# An antibody Fv against ribosomal protein bL28

The starting design was an antibody Fv modelled against large ribosomal subunit protein bL28 from Cytomitobacter. Both chains sat on a largely helical face of the target. The heavy chain met charged and polar residues, while the light chain covered a more hydrophobic patch.

Target: MRICLVTGHRVQHGHNVSHANNKTKRLFLPNLHSKNVVSEIRKKEIKILISHRGERTMTKYGGFDQFLLNAKNRKLTVDAKEQKRKLQKYLKKQAKKA

Starting design: VH: QVQLQQSGADLVRPGASVKLSCTASGFDFTKHLMHWVKQRPEQGLEWIGRIVPGDGDTKYAPKFQDKATLTADTSSNTAYLQLSSLTSEDTAVYYCGRGQILSSWGQGTTLTVSS VL: DIVMTQSQKLMSTSVGDRVSITCKASQILDYNLAWYQQKPGQSPKPLIYLIAMRATGVPDRFTGSGSGTDFTLTINNVQSDDLADYFCLQTNSYPFTFGAGTKLELK

The predicted pose of the binder on its target:
């Protein structure tokens, strides 16, 4: 299943398949694309699936890392929560070196 | 390299308006928040507000809500701070800054409001 | 508004000393606490972000620590070049707010 990492919006498949001769097509597909976002904290490029709305949301938070840290956890997708966990682990590791 | 080049020092009369500029280079201007900060020697640093240059979305500190207007021109990669109804309290150095954590700062613009 | 309090306005120290500058927030902060250095006539320079991450080019004798409402910038082996004002900033909630600053000077 293809899901925008930021917004959780997904492409619906099979809902429009009809057992009649009706030409039921997916009328609108979210424009999801793969993007390499940069985690400025981890200094790492991360490939994510994202919509244009997701990109604007990230920008309003101040970037990928800030979105992960500041968005409410219940609003994060499974993939975003995984990235947040990696980011928090990295931050804890860096704090021990201090 | 990330650069934020601010407009030069300005001397203005009370009651006037002024528009300070901050020209960005070395990054995608539409992908980063732009902030403005006021500094006076005895009052320290005060955050004025921020703009999202791509869509013009703004946030202001309450004390600047009626004083400051933030705009951005994506064709020139320039952020603007307009200050209205100037008084001596507006005499300060004004900085622009890039990103949620203000990781890059302009050199500052000194504004003097002279009666 | 989140109030950031730097109770130490002026600290005197000697080269080679260890100095701790404190900052208290009026509310619990997650990660969004930063430190800046400013010398006369210059714009602020980022030192530390996200409590403990050093900005690019910052020597490892600068360390950040803390959690919740209590945060500390520690300068080990103070150099004469470290004479400056030091500000904390919270970016957890709008409006962003700075501490009033701590001036570090040599004895």
């Amino acid at each position: 299943m293809r899901i925008c990492l930021v917004t959780g919006h997904r492409v619906q498949h099979g809902h429009n398949v009809s057992h009649a001769n009706n030409k039921t097509k997916r009328l609108f597909l979210p424009n999801l694309h793969s993007k390499n976002v940069v985690s400025e904290i981890r200094k790492k490029e991360i490939k994510i699936l994202i919509s244009h709305r997701g990109e604007r949301t990230m920008t309003k938070y101040g970037g990928f890392d800030q979105f992960l840290l500041n968005a409410k956890n219940r609003k994060l997708t499974v993939d975003a929560k995984e990235q947040k966990r990696k980011l928090q682990k990295y931050l804890k590791k860096q704090a021990k070196k201090a | 390299q990330v650069q934020l080049q601010q407009s030069g020092a300005d001397l203005v009369r009370p009651g006037a308006s002024v528009k300070l500029s901050c020209t960005a280079s070395g990054f995608d201007f539409t992908k980063h928040l732009m902030h403005w900060v006021k500094q006076r020697p005895e009052q320290g640093l005060e955050w004025i507000g921020r703009i999202v240059p791509g869509d013009g979305d703004t946030k202001y500190a309450p004390k600047f809500q009626d004083k400051a207007t933030l705009t951005a021109d994506t064709s020139s990669n320039t952020a603007y701070l307009q200050l209205s109804s100037l008084t001596s309290e507006d005499t300060a150095v004004y900085y622009c800054g890039r990103g949620q954590i203000l990781s890059s700062w302009g050199q500052g613009t000194t504004l003097t409001v002279s009666s | 508004d989140i109030v950031m309090t730097q109770s130490q306005k002026l600290m005197s120290t000697s080269v080679g000393d260890r100095v701790s500058i404190t900052c208290k927030a009026s509310q619990i902060l997650d990660y969004n606490l930063a430190w800046y250095q400013q010398k006369p006539g210059q714009s602020p320079k980022p030192l530390i972000y996200l409590i403990a991450m050093r900005a690019t080019g910052v020597p490892d004798r600068f360390t950040g620590s803390g959690s919740g409402t209590d945060f500390t910038l520690t300068i080990n082996n103070v150099q004469s070049d470290d004479l400056a004002d030091y500000f904390c900033l919270q970016t957890n909630s709008y409006p962003f707010t700075f501490g009033a600053g701590t001036k570090l000077e040599l004895k």

Numbering runs sequentially along each chain and follows no antibody scheme. Heavy-chain Val52 and Asp57 lay against target Lys60, with heavy-chain Leu33 on target Gly62 and heavy-chain Gln100 on target Gln66. Light-chain Tyr31, Leu50 and Met53 together covered target Ile41, Leu69 and Leu91.

All the structures and binding effects described here came from computation, and none was measured. Each trial was compared with its parent, the best design up to that point.

## CDR-L1 and CDR-L2

Trial 1 put glutamine in place of light-chain Asn32, in CDR-L1, and predicted affinity stayed about level. The asparagine had hydrogen-bonded to target Asn70. The longer amide kept that bond and added one to target Gln66, but neighbouring light-chain Tyr31 came off target Leu69. The gain and loss may have cancelled, and the parent was kept.

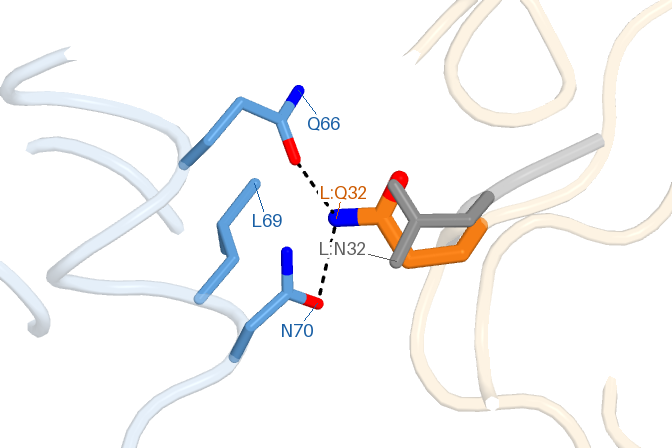
Glutamine (orange) in place of light-chain Asn32 (gray), with target Gln66, Leu69 and Asn70 in blue. Only one of the repeated predictions is pictured each time, with dashes for its possible hydrogen bonds; the text follows the consensus of the predictions, so the two can differ.

In trial 2, serine in place of light-chain Arg54, in CDR-L2, made little difference to predicted binding. Neither residue held a lasting contact with the target, which probably explains why the charge was dispensable. Arginine stayed.

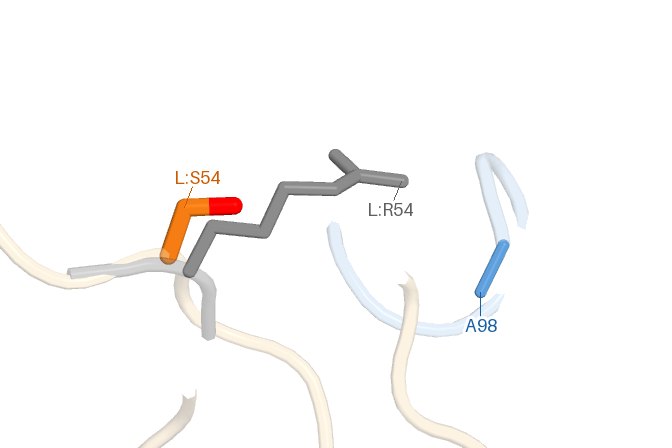
Serine in place of light-chain Arg54, shown with target Ala98.

With leucine in place of light-chain Tyr31 in trial 3, predicted affinity fell sharply. This CDR-L1 tyrosine had rested on target Leu69, Gln88 and Leu91, whereas the leucine variant could not be placed reliably. Hydrophobic character alone was apparently insufficient, perhaps because spanning those residues takes a broad ring.

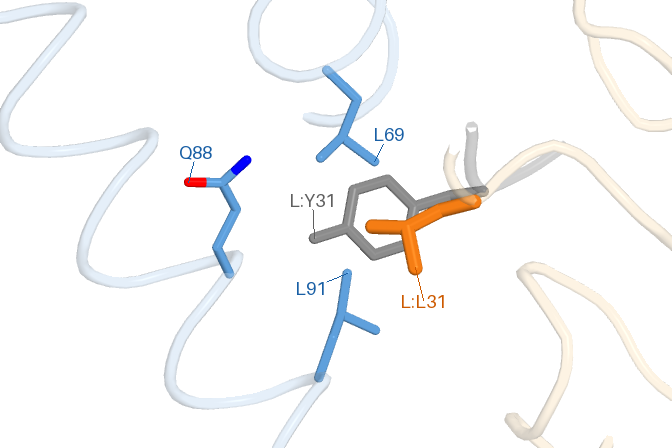
Leucine in place of light-chain Tyr31, with target Leu69, Gln88 and Leu91.

## The heavy-chain loops

Trial 4, lysine in place of heavy-chain Gly99 in CDR-H3, was predicted to boost binding. The glycine had made no persistent contact, while the lysine reached target Glu40 and formed a salt bridge. Heavy-chain Lys31 lost its own bridge to target Glu55, so the new pairing seems to have been worth more than the old. This design became the parent.

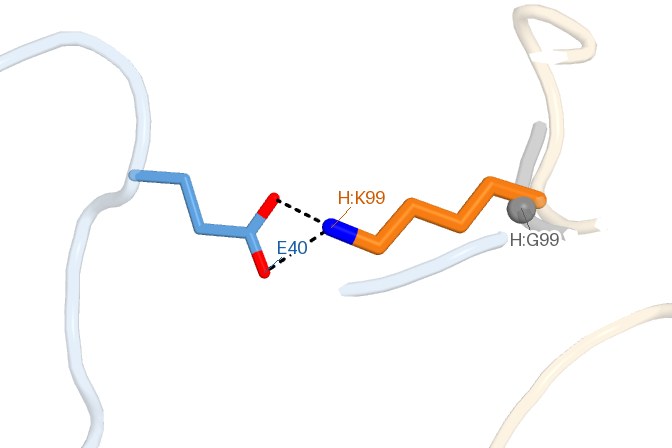
Lysine in place of heavy-chain Gly99, with target Glu40.

Arginine in place of heavy-chain Leu33, in CDR-H1, was predicted to diminish binding severely in trial 5. In the parent, the leucine lay against target Lys60 and Gly62. No trustworthy arrangement emerged for the variant, but a larger, positive side chain would plausibly be both crowded and repelled beside that lysine.

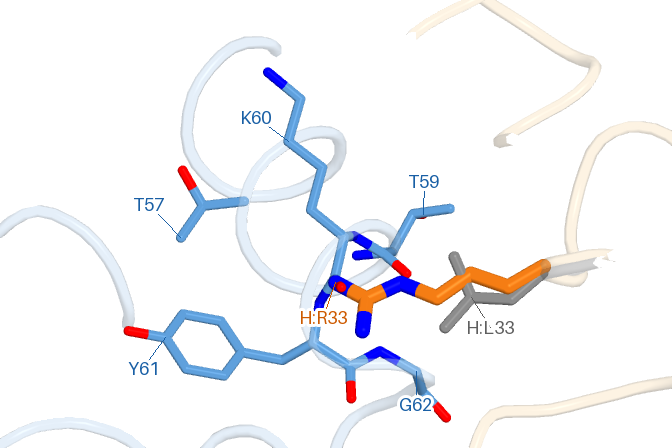
Arginine in place of heavy-chain Leu33, overlaid on the parent's pose, with target Thr59, Lys60, Tyr61 and Gly62.

Trial 6 placed asparagine in place of heavy-chain Asp55, in CDR-H2, and predicted affinity fell steeply. The aspartate had only grazed target Arg56 and Lys60, and the variant's position was uncertain, so direct contacts explain little. Because asparagine keeps the shape but removes the charge, longer-range attraction to those basic residues may have mattered.

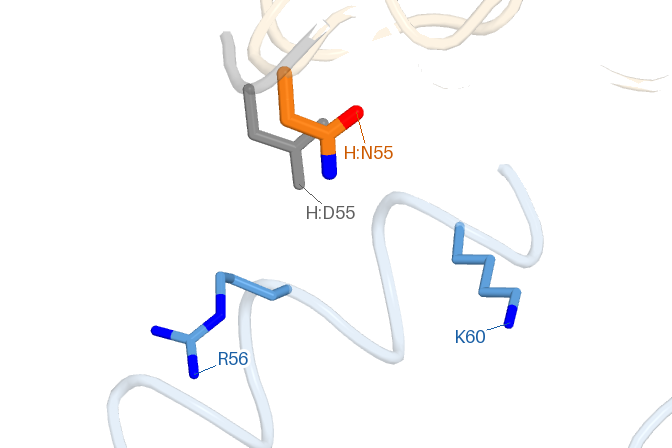
Asparagine in place of heavy-chain Asp55, with target Arg56 and Lys60.

## The patches around target Leu69 and Lys60

In trial 7, aspartate in place of light-chain Tyr31 brought a large fall in predicted affinity. The ring that had covered target Leu69, Gln88 and Leu91 was gone, and the complex could not be modelled with confidence. A short carboxylate is costly to strip of water and probably suited the leucines poorly.

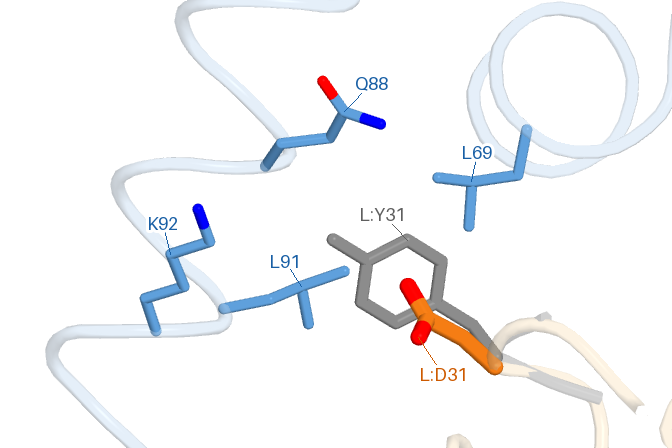
Aspartate in place of light-chain Tyr31, overlaid on the parent's pose, with target Leu69, Gln88, Leu91 and Lys92.

Threonine in place of heavy-chain Leu33, in trial 8, was predicted to diminish binding greatly. Where leucine had fitted against target Lys60 and Gly62, threonine merely brushed Thr59 and Lys60, and heavy-chain Gln100 lost its contact with target Gln66. Taken with the arginine result, this suggests a need for a nonpolar side chain of about leucine's reach.

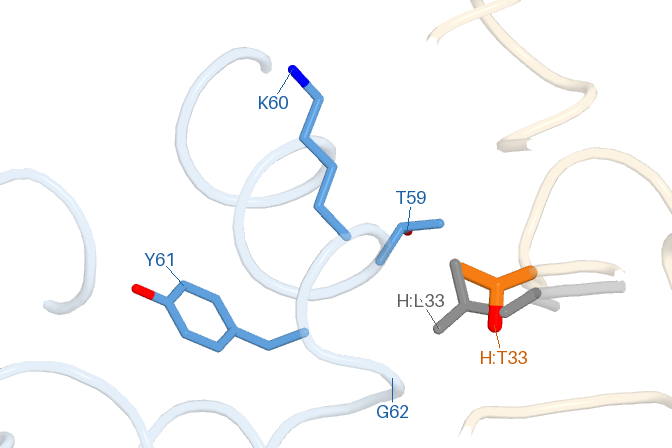
Threonine in place of heavy-chain Leu33, with target Thr59, Lys60, Tyr61 and Gly62.

Trial 9 combined glutamate in place of heavy-chain Asp57, in CDR-H2, with lysine in place of light-chain Tyr31. Predicted affinity fell far below the parent's. The glutamate kept the packing on target Lys60 and added a salt bridge to it, but the new lysine held none of the tyrosine's contacts. Elsewhere, heavy-chain Lys99 settled against target Glu40, while heavy-chain Val52 left target Lys60 and light-chain Ala52 left target Ala95. Earlier trials make the missing tyrosine the likelier cause, although the glutamate was never tested alone.

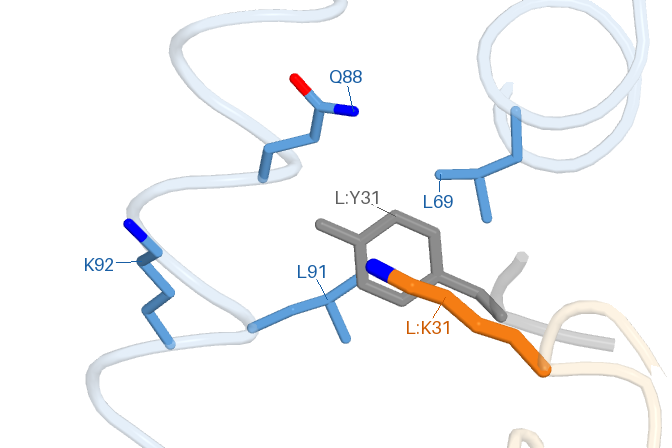
Lysine in place of light-chain Tyr31, with target Leu69, Gln88, Leu91 and Lys92.

When trial 10 put threonine in place of heavy-chain Val52, in CDR-H2, predicted affinity fell. Both side chains lay against target Lys60, so the contacts do not account for the loss. Threonine swaps a methyl for a hydroxyl, which may be a poorer partner for the lysine's hydrocarbon stem.

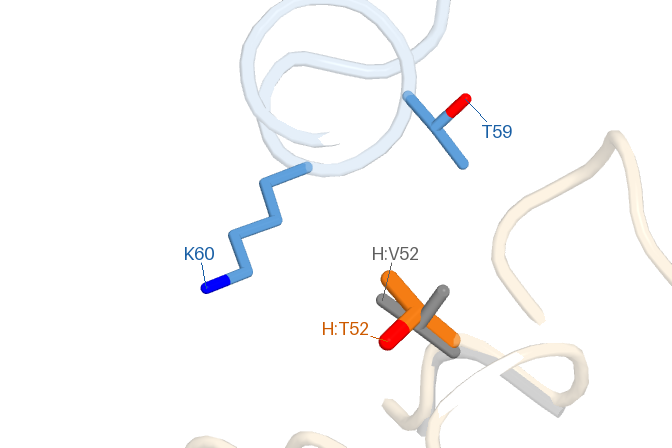
Threonine in place of heavy-chain Val52, with target Thr59 and Lys60.

## CDR-H3 and the surrounding contacts

Trial 11 introduced arginine in place of heavy-chain Gln100, in CDR-H3, and predicted affinity rose. The glutamine had simply leaned on target Gln66. Arginine lay along both Gln66 and Asn70 and hydrogen-bonded to Asn70 and the backbone of target Tyr61. Its length and multiple donors seem well matched to this polar surface, and it was carried forward alongside heavy-chain Lys99.

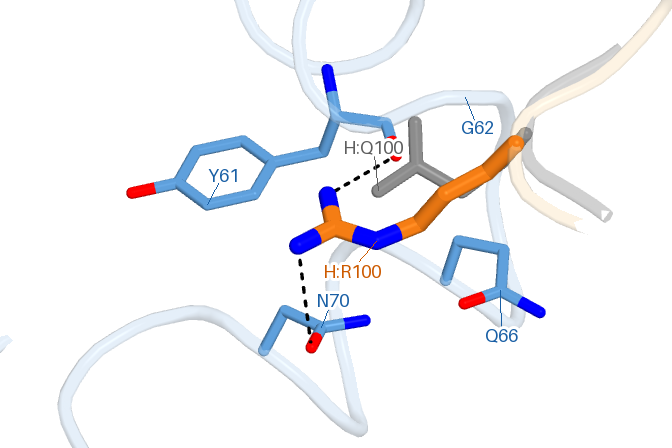
Arginine in place of heavy-chain Gln100, with target Tyr61, Gly62, Gln66 and Asn70.

Threonine in place of heavy-chain Lys31, in CDR-H1, left predicted binding essentially unchanged in trial 12. The lysine had sat near the like charge of target Lys35, whereas threonine just skimmed target Thr59. Light-chain Tyr31 and Asn32 gained hydrogen bonds to target Gln88 and Gln66, respectively. These apparently favorable changes brought no clear benefit, possibly because water already screened the charges and competed for the bonds. The parent was retained.

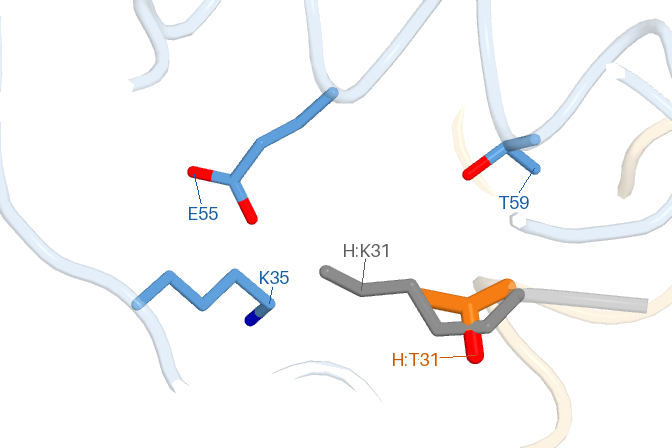
Threonine in place of heavy-chain Lys31, with target Lys35, Glu55 and Thr59.

In trial 13, valine in place of heavy-chain Arg100 was predicted to diminish binding. Valine still touched target Gln66 but lost the packing on Asn70 and the hydrogen bonds to Asn70 and Tyr61. It presumably lacked both the reach and the donors that this site rewards.

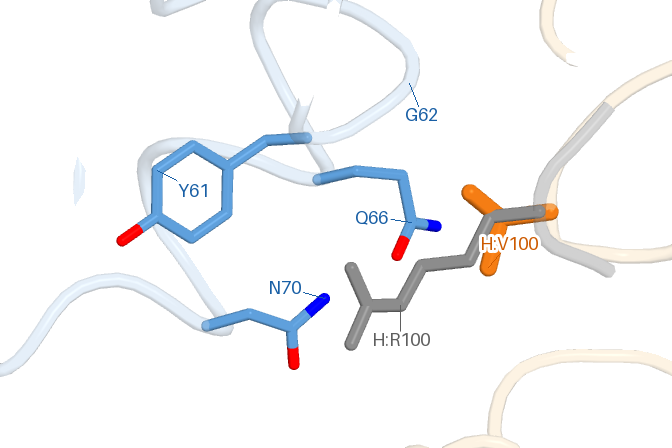
Valine in place of heavy-chain Arg100, with target Tyr61, Gly62, Gln66 and Asn70.

Trial 14 made two light-chain substitutions, phenylalanine in place of framework Tyr49 and histidine in place of Thr91 in CDR-L3. Predicted affinity hardly moved. Either ring at position 49 only grazed target Ile41, and histidine added a faint contact with target Gln66 to the faint one threonine had made with Asn70. Neither position seemed to bear much load, and the pair was not kept.

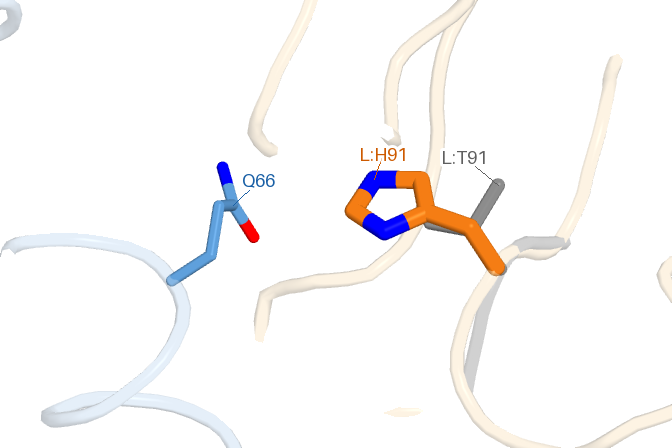
Histidine in place of light-chain Thr91, with target Gln66.

With tyrosine in place of heavy-chain Arg50, in CDR-H2, trial 15 saw predicted affinity fall sharply. Both residues made only marginal contact with target Lys60, but heavy-chain Leu33 lost its packing on that lysine. The effect may have been indirect, with the arginine supporting its neighbours or the rigid ring disturbing them.

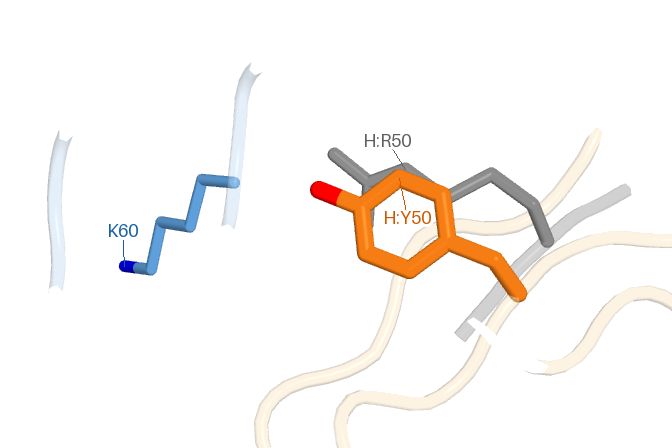
Tyrosine in place of heavy-chain Arg50, with target Lys60.

## The surface around target Gln66 and Asn70

Trial 16 paired asparagine in place of light-chain Leu50, in CDR-L2, with arginine in place of light-chain Asn92, in CDR-L3. Together they were predicted to boost binding. Leucine had contacted target Ile41, Leu69 and Leu91. Asparagine kept only Ile41 but added a hydrogen bond to target Gln66, while position 92 remained barely in reach of target Asn70.

Light-chain Tyr49 and Met53 also closed onto target Ile41, and light-chain Ala52 onto target Gln94, suggesting that CDR-L2 had seated more snugly. Neither substitution was tried alone, so the credit belongs to the pair, and both passed into the new parent.

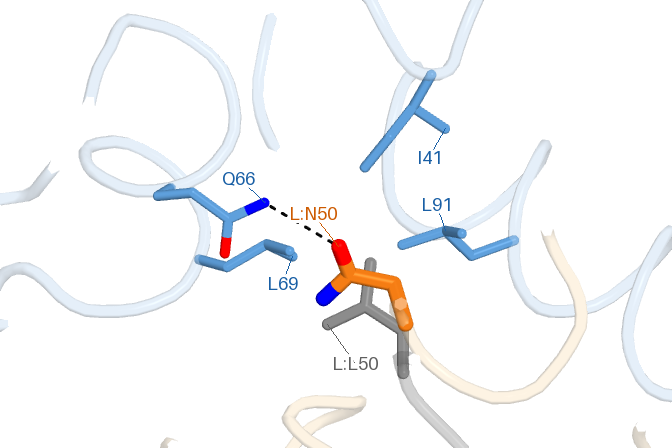
Asparagine in place of light-chain Leu50, with target Ile41, Gln66, Leu69 and Leu91.

In trial 17, tyrosine in place of heavy-chain Arg100 was predicted to diminish binding severely. The ring lay against target Tyr61, Gln66 and Asn70 and kept a hydrogen bond to Asn70, but arginine's bond to the Tyr61 backbone was gone. Light-chain Tyr49, Asn50 and Ala52 also lost their interactions with target Ile41, Gln66 and Gln94, respectively. That wider disturbance may explain the size of the fall.

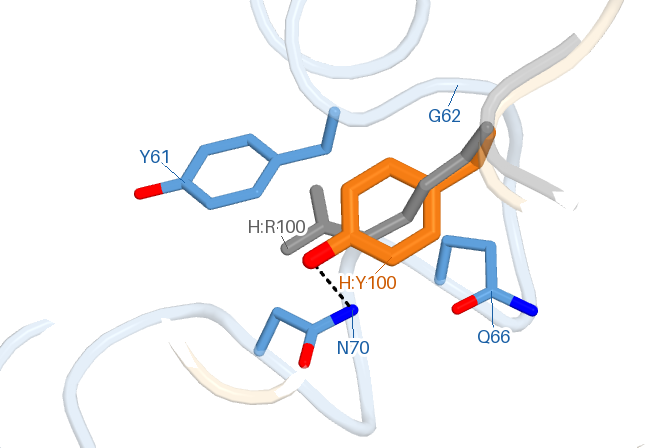
Tyrosine in place of heavy-chain Arg100, with target Tyr61, Gly62, Gln66 and Asn70.

## The interface as a whole

The best design came from trial 16 and differed from the start by heavy-chain Lys99 and Arg100 and light-chain Asn50 and Arg92. Its predicted affinity was far above the starting design's, and its interface was modelled with confidence.

Final design: VH: QVQLQQSGADLVRPGASVKLSCTASGFDFTKHLMHWVKQRPEQGLEWIGRIVPGDGDTKYAPKFQDKATLTADTSSNTAYLQLSSLTSEDTAVYYCGRKRILSSWGQGTTLTVSS VL: DIVMTQSQKLMSTSVGDRVSITCKASQILDYNLAWYQQKPGQSPKPLIYNIAMRATGVPDRFTGSGSGTDFTLTINNVQSDDLADYFCLQTRSYPFTFGAGTKLELK

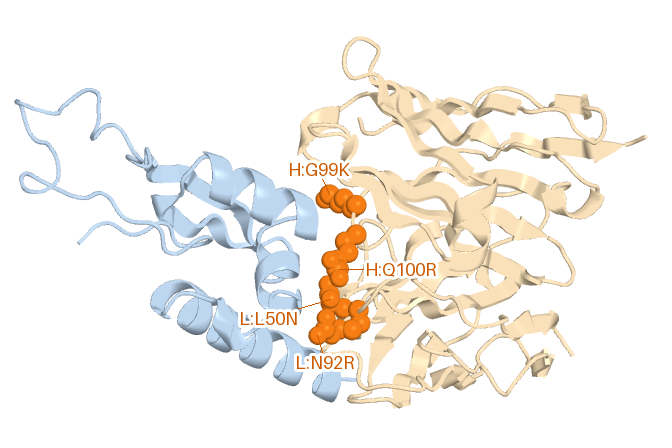
The whole final complex, with the target pale blue, the binder pale orange and side chains that differ from the start as orange spheres.

The predictions favor long, positive side chains in CDR-H3: lysine at heavy-chain 99 to pair with target Glu40, and arginine at heavy-chain 100 to reach target Asn70 and the Tyr61 backbone. Around target Lys60, they favor nonpolar heavy-chain Leu33 and Val52, with charged heavy-chain Asp55 and Arg50 retained despite their slight contacts. In the light chain, they favor the ring of Tyr31 over target Leu69 and Leu91, and Asn50 together with Arg92, with CDR-L2 lying against target Ile41 and the C-terminal helix.

They argue against trading light-chain Tyr31 for a smaller or charged residue, making heavy-chain 33 or 52 polar, neutralizing heavy-chain Asp55, putting tyrosine at heavy-chain 50, or putting valine or tyrosine at heavy-chain 100. Extra hydrogen bonds from CDR-L1 did not raise predicted affinity in the variants that gained them.